Design review of a nanobody against a bacterial DUF2116 family Zn-ribbon domain-containing protein

A tyrosine on a beta strand is the landmark of this site on the target, a bacterial DUF2116 family Zn-ribbon domain-containing protein. Several side chains of the starting nanobody gather around its ring, and the surrounding surface mixes hydrophobic groups, threonines and basic residues.

Target sequence: MKKCPVCESVIVGRTDKKFCSAKCKSVHQYETRQQTEAFYLEVDRQLKINRKILKTYNYKGYTTVRKSALLNDGFNPGFFTHYWKNSRGDVYFFVYDYGFLDLKKSGKNKYLIVQWQEYMRK

Starting nanobody (VHH): EVQLVESGGGLVQPGRSLTLSCAASGFPFEEYIMGWYRQAPGKQRELVAAIIASFTRYADSVKGRFTISRDNAKNSIYLQMNSLRPEDTALYYCAATESDGRDEKTYWGQGTQVTVSS

Folding the sequences together gives this model.
């Protein structure tokens, strides 16, 4: 006798039946996705958080913000989608349509936050 | 003490060019967002162009005609204004802004008049 892997009820019917019901099949599919896609979902969640934080500070299209303020809000600078390098060699990391640049040479521990501009398109 | 001194304004014919200059002192120049704003009579002051590091932002009305630039060795910013139009007539202000994400402090120059007329 086979047991349903979700509810442990005995499966009745054809020998190739895997779940006792359509409900249990749907629960299994959801749980399998959570297990097999965990890292993708973690990265996706952090990217969404990062974009929301950058957008909130950058209401006028550019600003500077202390790194500590962003980090306290849950920003993680290791998570971005792409980069843009200007002619001076500065590398802007973008989380979709909002970017950040480390102003480390200023000594102020700030990021410059910018919105994507058409001149950045190659 | 923060000082911003604009120069280069004047009366010009439509289609001509002007270069505005702003000499800055009294603050760590490289750490501030520098910009040009303008105010025509009866209108609100509006952003024309801003620059921080090598990032630039322009008002839609001036894109392709105006260029902001920065010379950190001279503590100066410039606005190259090409293909001038009568609607560009305004008092142009140099501005320096420090922001930490929550608080902003903006310092203003005295302004330099640009008049575009036949």
């Amino acid at each position: 006798m086979k047991k349903c892997p979700v509810c442990e009820s005995v499966i009745v019917g054809r020998t190739d039946k895997k779940f006792c019901s359509a409900k249990c099949k749907s629960v299994h599919q959801y749980e399998t996705r959570q297990q097999t896609e965990a890292f993708y979902l973690e990265v996706d969640r952090q990217l969404k958080i990062n974009r929301k934080i950058l957008k909130t500070y950058n209401y006028k299209g550019y600003t500077t913000v202390r790194k500590s303020a962003l980090l306290n809000d849950g920003f993680n600078p290791g998570f971005f989608t792409h980069y843009w390098k200007n002619s001076r060699g500065d590398v802007y990391f973008f989380v979709y349509d909002y970017g950040f640049l480390d102003l480390k040479k200023s000594g102020k521990n700030k990021y410059l936050i910018v919105q994507w501009q058409e001149y950045m398109r190659k | 003490e923060v000082q911003l001194v604009e120069s280069g304004g004047g009366l010009v014919q439509p289609g001509r060019s002007l270069t505005l200059s702003c000499a800055a002192s009294g603050f760590p120049f490289e750490e501030y967002i520098m910009g040009w704003y303008r105010q025509a009579p009866g209108k609100q002051r509006e952003l024309v162009a801003a620059i921080i590091a090598s990032f630039t932002r322009y008002a839609d009305s001036v894109k392709g005609r105006f260029t902001i630039s920065r010379d950190n060795a001279k503590n100066s910013i410039y606005l190259q204004m090409n293909s001038l139009r009568p609607e560009d007539t305004a008092l142009y202000y140099c501005a320096a802004t420090e922001s930490d994400g929550r608080d902003e402090k903006t310092y203003w120059g005295q302004g330099t008049q640009v008049t575009v007329s036949s």

All structures and effects on binding described here are computed, so they are plausible estimates and not measurements. Residues are numbered sequentially along each chain, without an antibody numbering scheme. Each variant is made from and compared with the template, meaning the best design so far, initially the starting nanobody.

In comparison to the template, the binder carrying G101->H in CDR3 shows a predicted loss of affinity. The glycine makes a backbone-to-backbone hydrogen bond with target T64, whereas the histidine variant cannot be placed reliably on the target. A bulky ring may not fit where two main chains come so close.

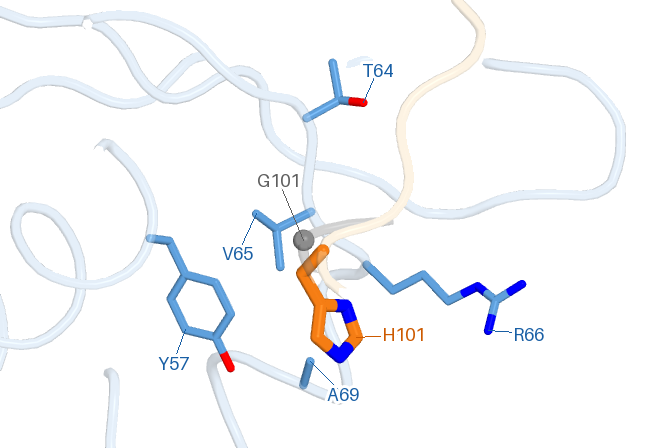
G101->H near target Y57, T64, V65 and R66, with the old side chain in gray, the new one in orange and target residues in blue. Dashes in these pictures mark polar contacts in a single prediction; some don't hold up in repeat predictions, and the text doesn't count them.

D100->N within CDR3 is predicted to disfavor binding. The aspartate lies against target R66 and forms a salt bridge with it. Asparagine has nearly the same shape but no charge, which suggests that the ion pair matters, although the variant's position is too uncertain to show what takes its place.

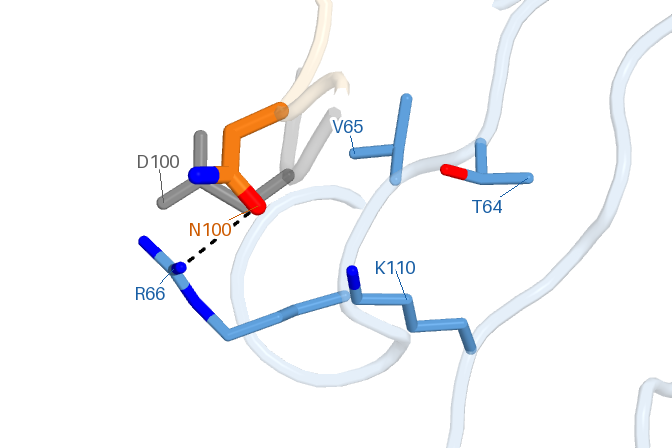
D100->N beside target T64, V65, R66 and K110.

Carrying F55->D in CDR2, the binder is expected to bind worse than the template. The phenylalanine rests among target Y62, Y92, V114, Q117 and M120, a largely aromatic and hydrophobic patch. No dependable arrangement emerges for the variant, but a small, charged group is presumably a poor substitute for a ring in such surroundings.

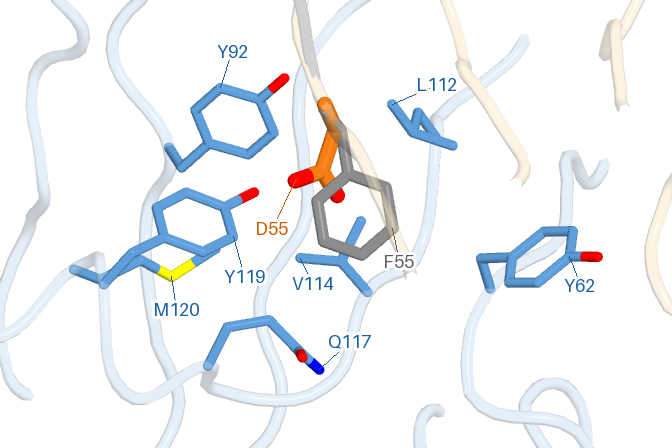
F55->D, with the variant laid onto the earlier design's pose, among target Y62, Y92, V114, Q117 and M120.

Versus the template, the I33->G variant is probably the weaker binder, by prediction. This CDR1 isoleucine leans on target Y62 and T63. Glycine removes that nonpolar surface and makes the backbone more flexible. Either could contribute, and the modelled complex is too doubtful to tell them apart.

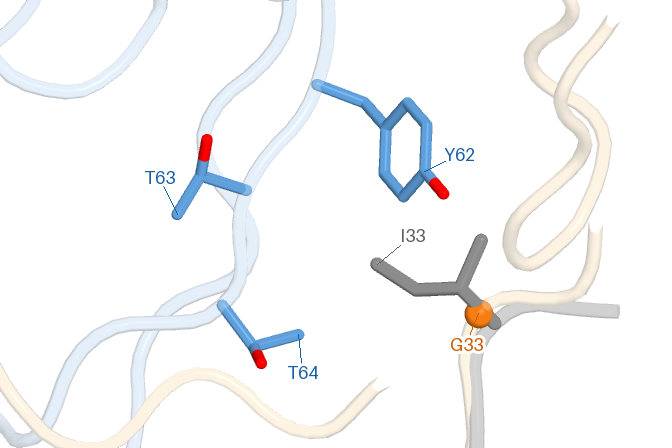
I33->G next to target Y62, T63 and T64.

The CDR1 mutation E31->W is computed to be affinity-reducing. The glutamate lies along target S106 and K108 and pairs with the lysine's charge. With tryptophan, the binder has no well-defined placement. A large neutral ring cannot keep the salt bridge and probably suits this polar loop less well.

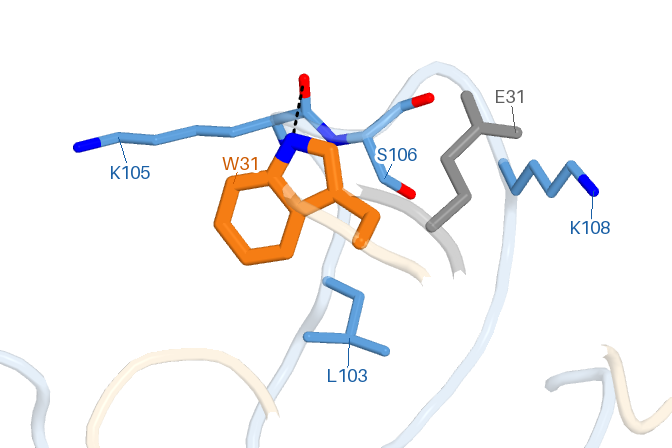
E31->W alongside target L103, K105, S106 and K108.

Compared with the template, the binder carrying S54->D in CDR2 shows a predicted gain in affinity. Serine offers a hydrogen bond to target N86. Aspartate keeps it, fits against target W84, N86 and Y92, hydrogen bonds to Y92 and forms a salt bridge with R88, while its backbone bonds to Y119. A carboxylate appears well matched to these donors and the nearby positive charge.

The surroundings shift too. Binder I52 comes against target Y62 as framework residues L47 and A50 ease away, and binder T56 loses its backbone bond to target Y119. This variant becomes the template.

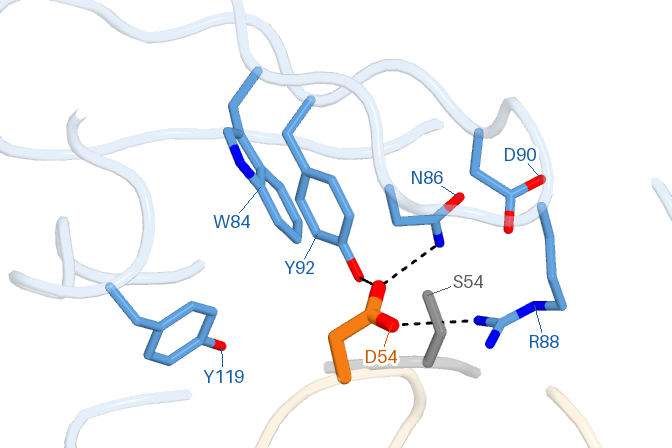
S54->D among target W84, N86, R88, Y92 and Y119.

A50->Y within CDR2 is modelled as unfavorable for binding. Alanine only grazes target Y62, while the new tyrosine settles against it, and binder R102 gains a hydrogen bond to target Y57 and a salt bridge with target D73. However, binder D54 loses its packing against target W84. The larger ring may displace CDR2 enough to outweigh the additions, and alanine stays.

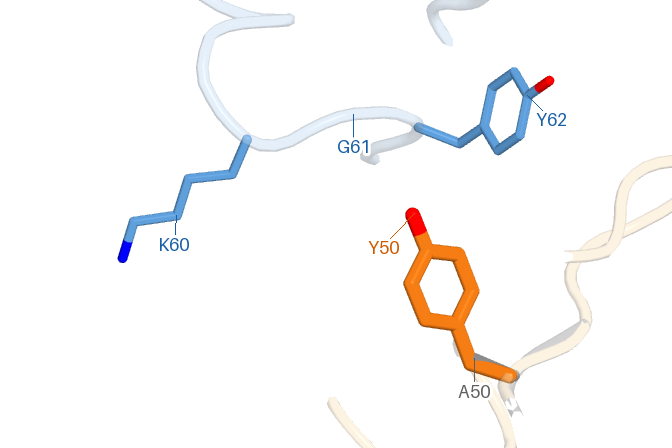
A50->Y near target K60, G61 and Y62.

With S99->Q in CDR3, the binder is predicted to bind better than the template. Both residues hydrogen bond through their backbone to target T64 and K110, and both also bond to the T64 main chain. Glutamine trades the serine's hydrogen bond to target T63 for packing against it. Nearby, binder D100 gains a bond to the backbone of target R66, and binder R102 meets target Y59. The longer polar side chain seems to seat the whole loop better, and it is carried forward with D54.

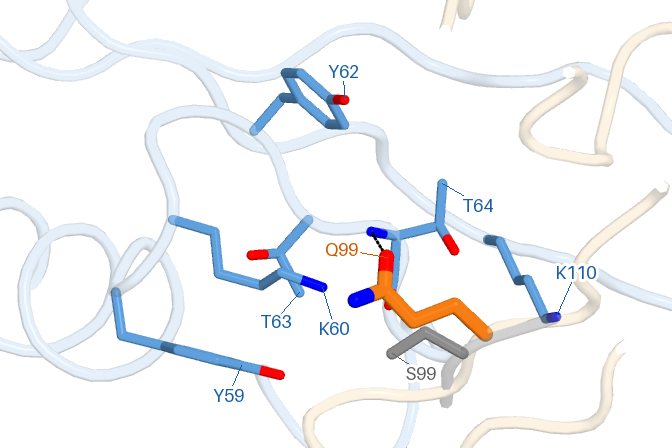
S99->Q with target Y59, T63, T64 and K110.

Against this template, the D54->V variant is predicted to be a far weaker binder. Valine only brushes target W84, N86, Y92 and Y119, without the aspartate's hydrogen bonds or its salt bridge to target R88. Binder F55 also loses contact with target Q117. Despite its aromatic walls, this spot appears to need a polar partner, so D54 is retained.

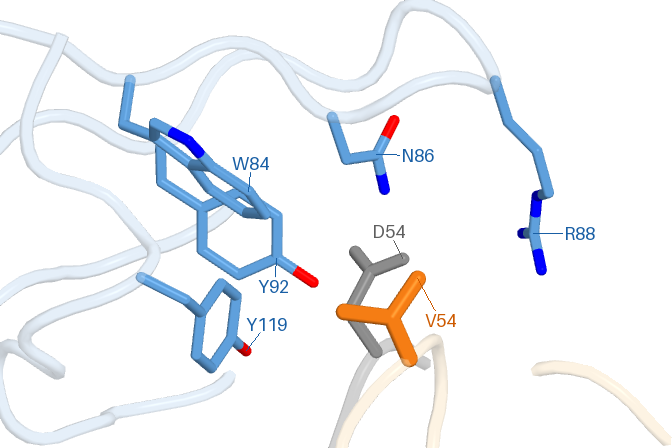
D54->V among target W84, N86, R88, Y92 and Y119.

P28->D in CDR1 is classed as affinity-neutral in the prediction. Proline has no lasting contact with the target, and aspartate merely skims target K105, S106 and G107. Binder E31 picks up a hydrogen bond to target S106, with no evident benefit. The position is probably too peripheral for the added charge to count, and the mutation is not kept.

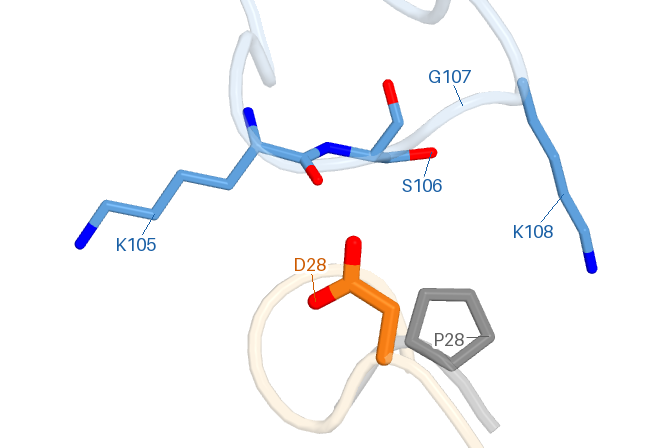
P28->D near target K105, S106, G107 and K108.

Relative to the template, the binder carrying E104->L in CDR3 shows essentially no change in predicted affinity. The glutamate's salt bridge with target K60 disappears, and leucine finds no consistent partner. That ion pair seems to contribute little, as is common when water competes for both charges. The template keeps E104.

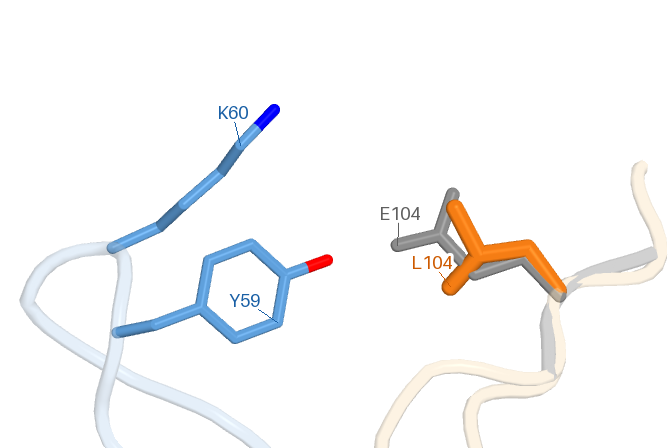
E104->L beside target Y59 and K60.

E98->D within CDR3 is predicted to favor binding. In the template, the glutamate forms a salt bridge with target K108, whereas aspartate engages both K108 and K110. The charge is unchanged, so the likely advantage is geometric: a side chain shorter by one methylene holds the carboxylate within reach of both lysines. D98 joins D54 and Q99 in the template.

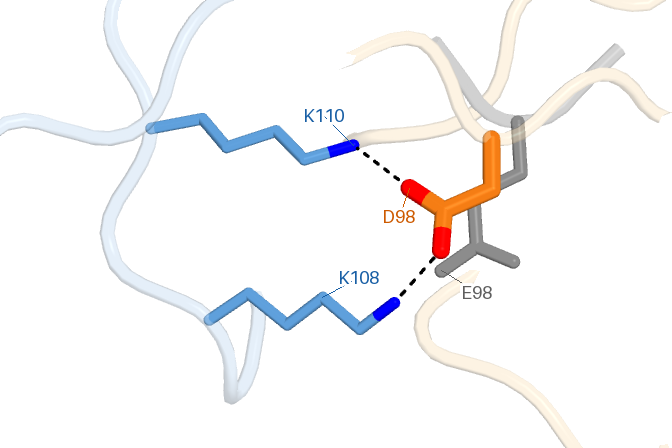
E98->D with target K108 and K110.

Carrying R57->W in CDR2, the binder is expected to bind far worse than the template. The arginine now sits near the like charge of target K60, and tryptophan removes that pairing and lies against target Y62. Yet binder I52 loses its own contact with Y62, and binder D54, though now pressed against target R88, loses its packing and hydrogen bond with target N86. The indole plausibly pushes CDR2 out of position, and R57 remains.

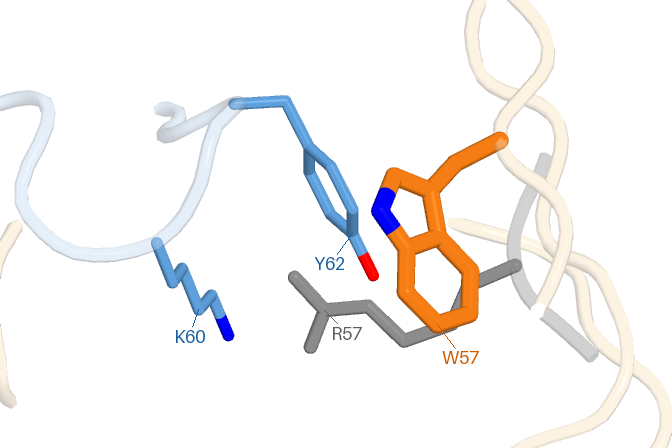
R57->W next to target K60 and Y62.

Versus the template, the D98->W variant is modelled as the weaker binder. Tryptophan rests against target R66 and K110 but gives up the salt bridges to K108 and K110. On this basic patch, added surface contact apparently does not repay the loss of a well-placed negative charge. The aspartate stays.

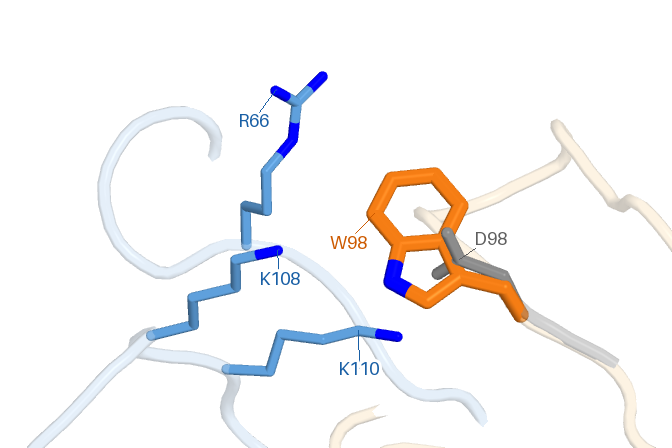
D98->W near target R66, K108 and K110.

The CDR3 mutation R102->K is computed to be affinity-neutral. Lysine lies against target Y59 as arginine does, suggesting that either long, positive side chain serves. Binder R57 is no longer close to target K60, but this brings no apparent gain, and the template is unchanged.

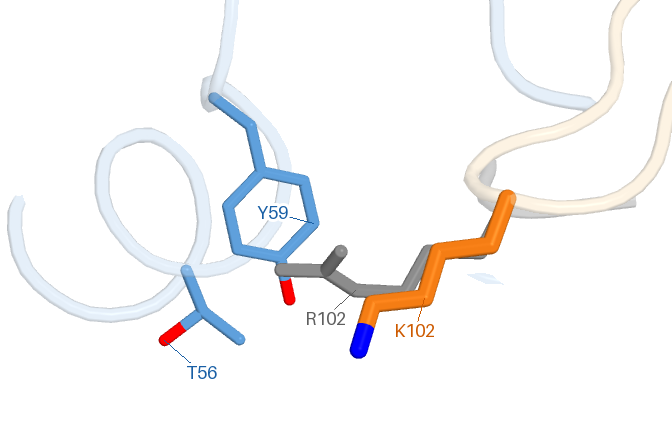
R102->K beside target T56 and Y59.

In comparison to the template, the binder carrying G101->S shows a large predicted loss of affinity. Here the glycine backbone hydrogen bonds to target Y59 and to the main chain of target T64. Serine keeps neither bond and makes only glancing contact with target Y57, V65 and A69. Binder Q99 also loses its packing on target T63 and a hydrogen bond to T64, and binder R102 leaves target Y59. Together with the histidine result, this suggests that the loop depends on glycine's small size or backbone freedom. G101 is retained.

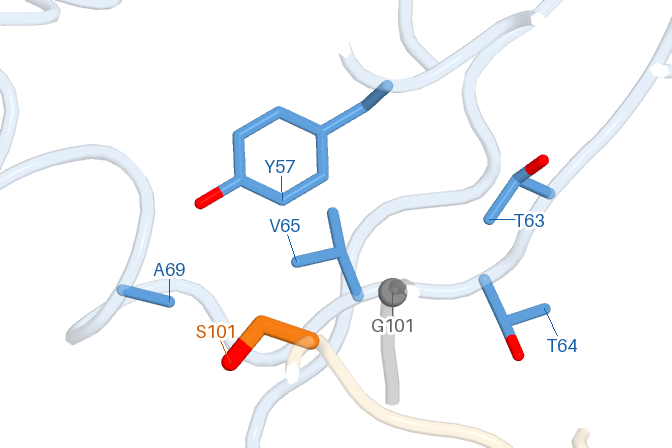
G101->S among target Y57, T63, T64, V65 and A69.

I52->L within CDR2 is predicted to disfavor binding strongly. Both isomers touch target Y62 and L112. Elsewhere, binder E31 gains a hydrogen bond to target S106 and binder R57 moves clear of target K60, neither of which looks harmful. The contacts do not explain this result, though isoleucine's branching near the backbone may matter for local shape. The template keeps I52.

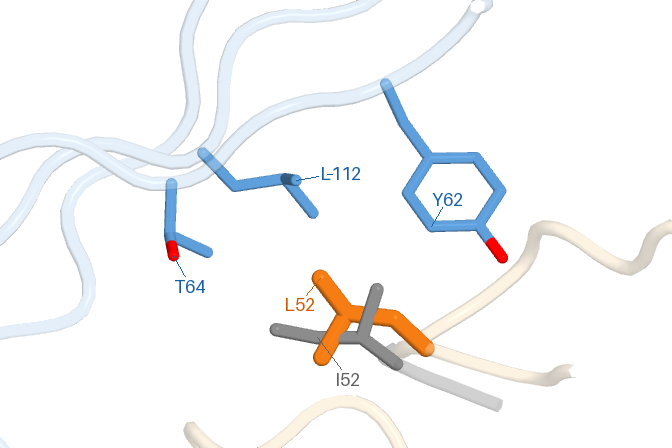
I52->L with target Y62, T64 and L112.

With Q99->L, the binder is expected to bind worse than the template. Leucine preserves the packing against target T63 and the backbone bonds to T64 and K110, but cannot make glutamine's side-chain hydrogen bonds to T64. Binder G101 gains a backbone bond to target T63, while binder R57 and E104 both lose their charge interactions with target K60. The polar amide probably supplies something that bulk alone cannot, and Q99 stays.

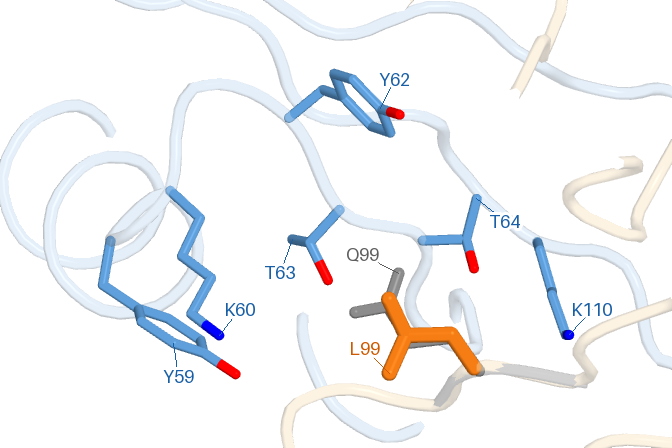
Q99->L near target K60, T63, T64 and K110.

The best design overall carries S54->D/E98->D/S99->Q. It is predicted to bind far better than the starting nanobody, with moderate confidence in the modelled interface.

Final sequence: EVQLVESGGGLVQPGRSLTLSCAASGFPFEEYIMGWYRQAPGKQRELVAAIIADFTRYADSVKGRFTISRDNAKNSIYLQMNSLRPEDTALYYCAATDQDGRDEKTYWGQGTQVTVSS

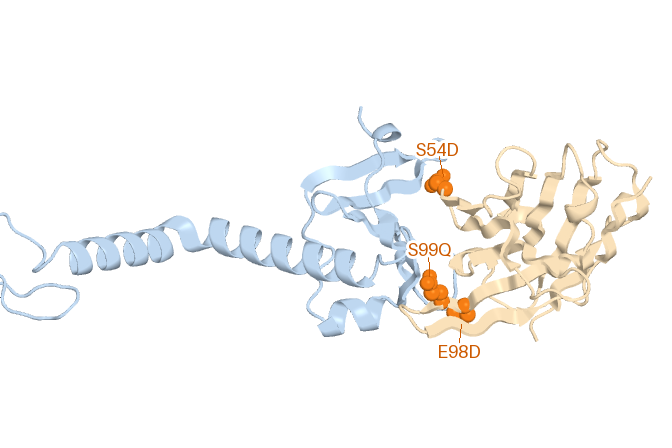
The whole final complex, with the target in pale blue, the binder in pale orange and the side chains of S54->D/E98->D/S99->Q as orange spheres.

The predictions favor a binder that holds this target mainly through CDR2 and CDR3. In CDR2, they favor isoleucine at 52 against target Y62 and L112, phenylalanine at 55 in the patch around target Y62, Y92, V114 and M120, and aspartate at 54 to meet target N86, R88 and Y92. In CDR3, they favor a short acid at 98 for target K108 and K110, glutamine at 99 to pack and hydrogen bond along target T63 and T64, an acid at 100 for target R66, and glycine at 101 for the close backbone approach. In CDR1, E31 and I33 each fare better than the one replacement tried, although I33 is not among the final contacts.

Binder positions 28, 102 and 104 tolerate the substitutions tested, so not every charge or salt bridge carries equal weight. The predictions argue against large aromatics at binder positions 31, 50, 57 and 98, against removing the acids at 54, 98 and 100, and against a charge in place of F55 or a purely nonpolar side chain at 99. I52 and G101 call for particular caution, since even a modest change at either brings a large predicted loss of binding.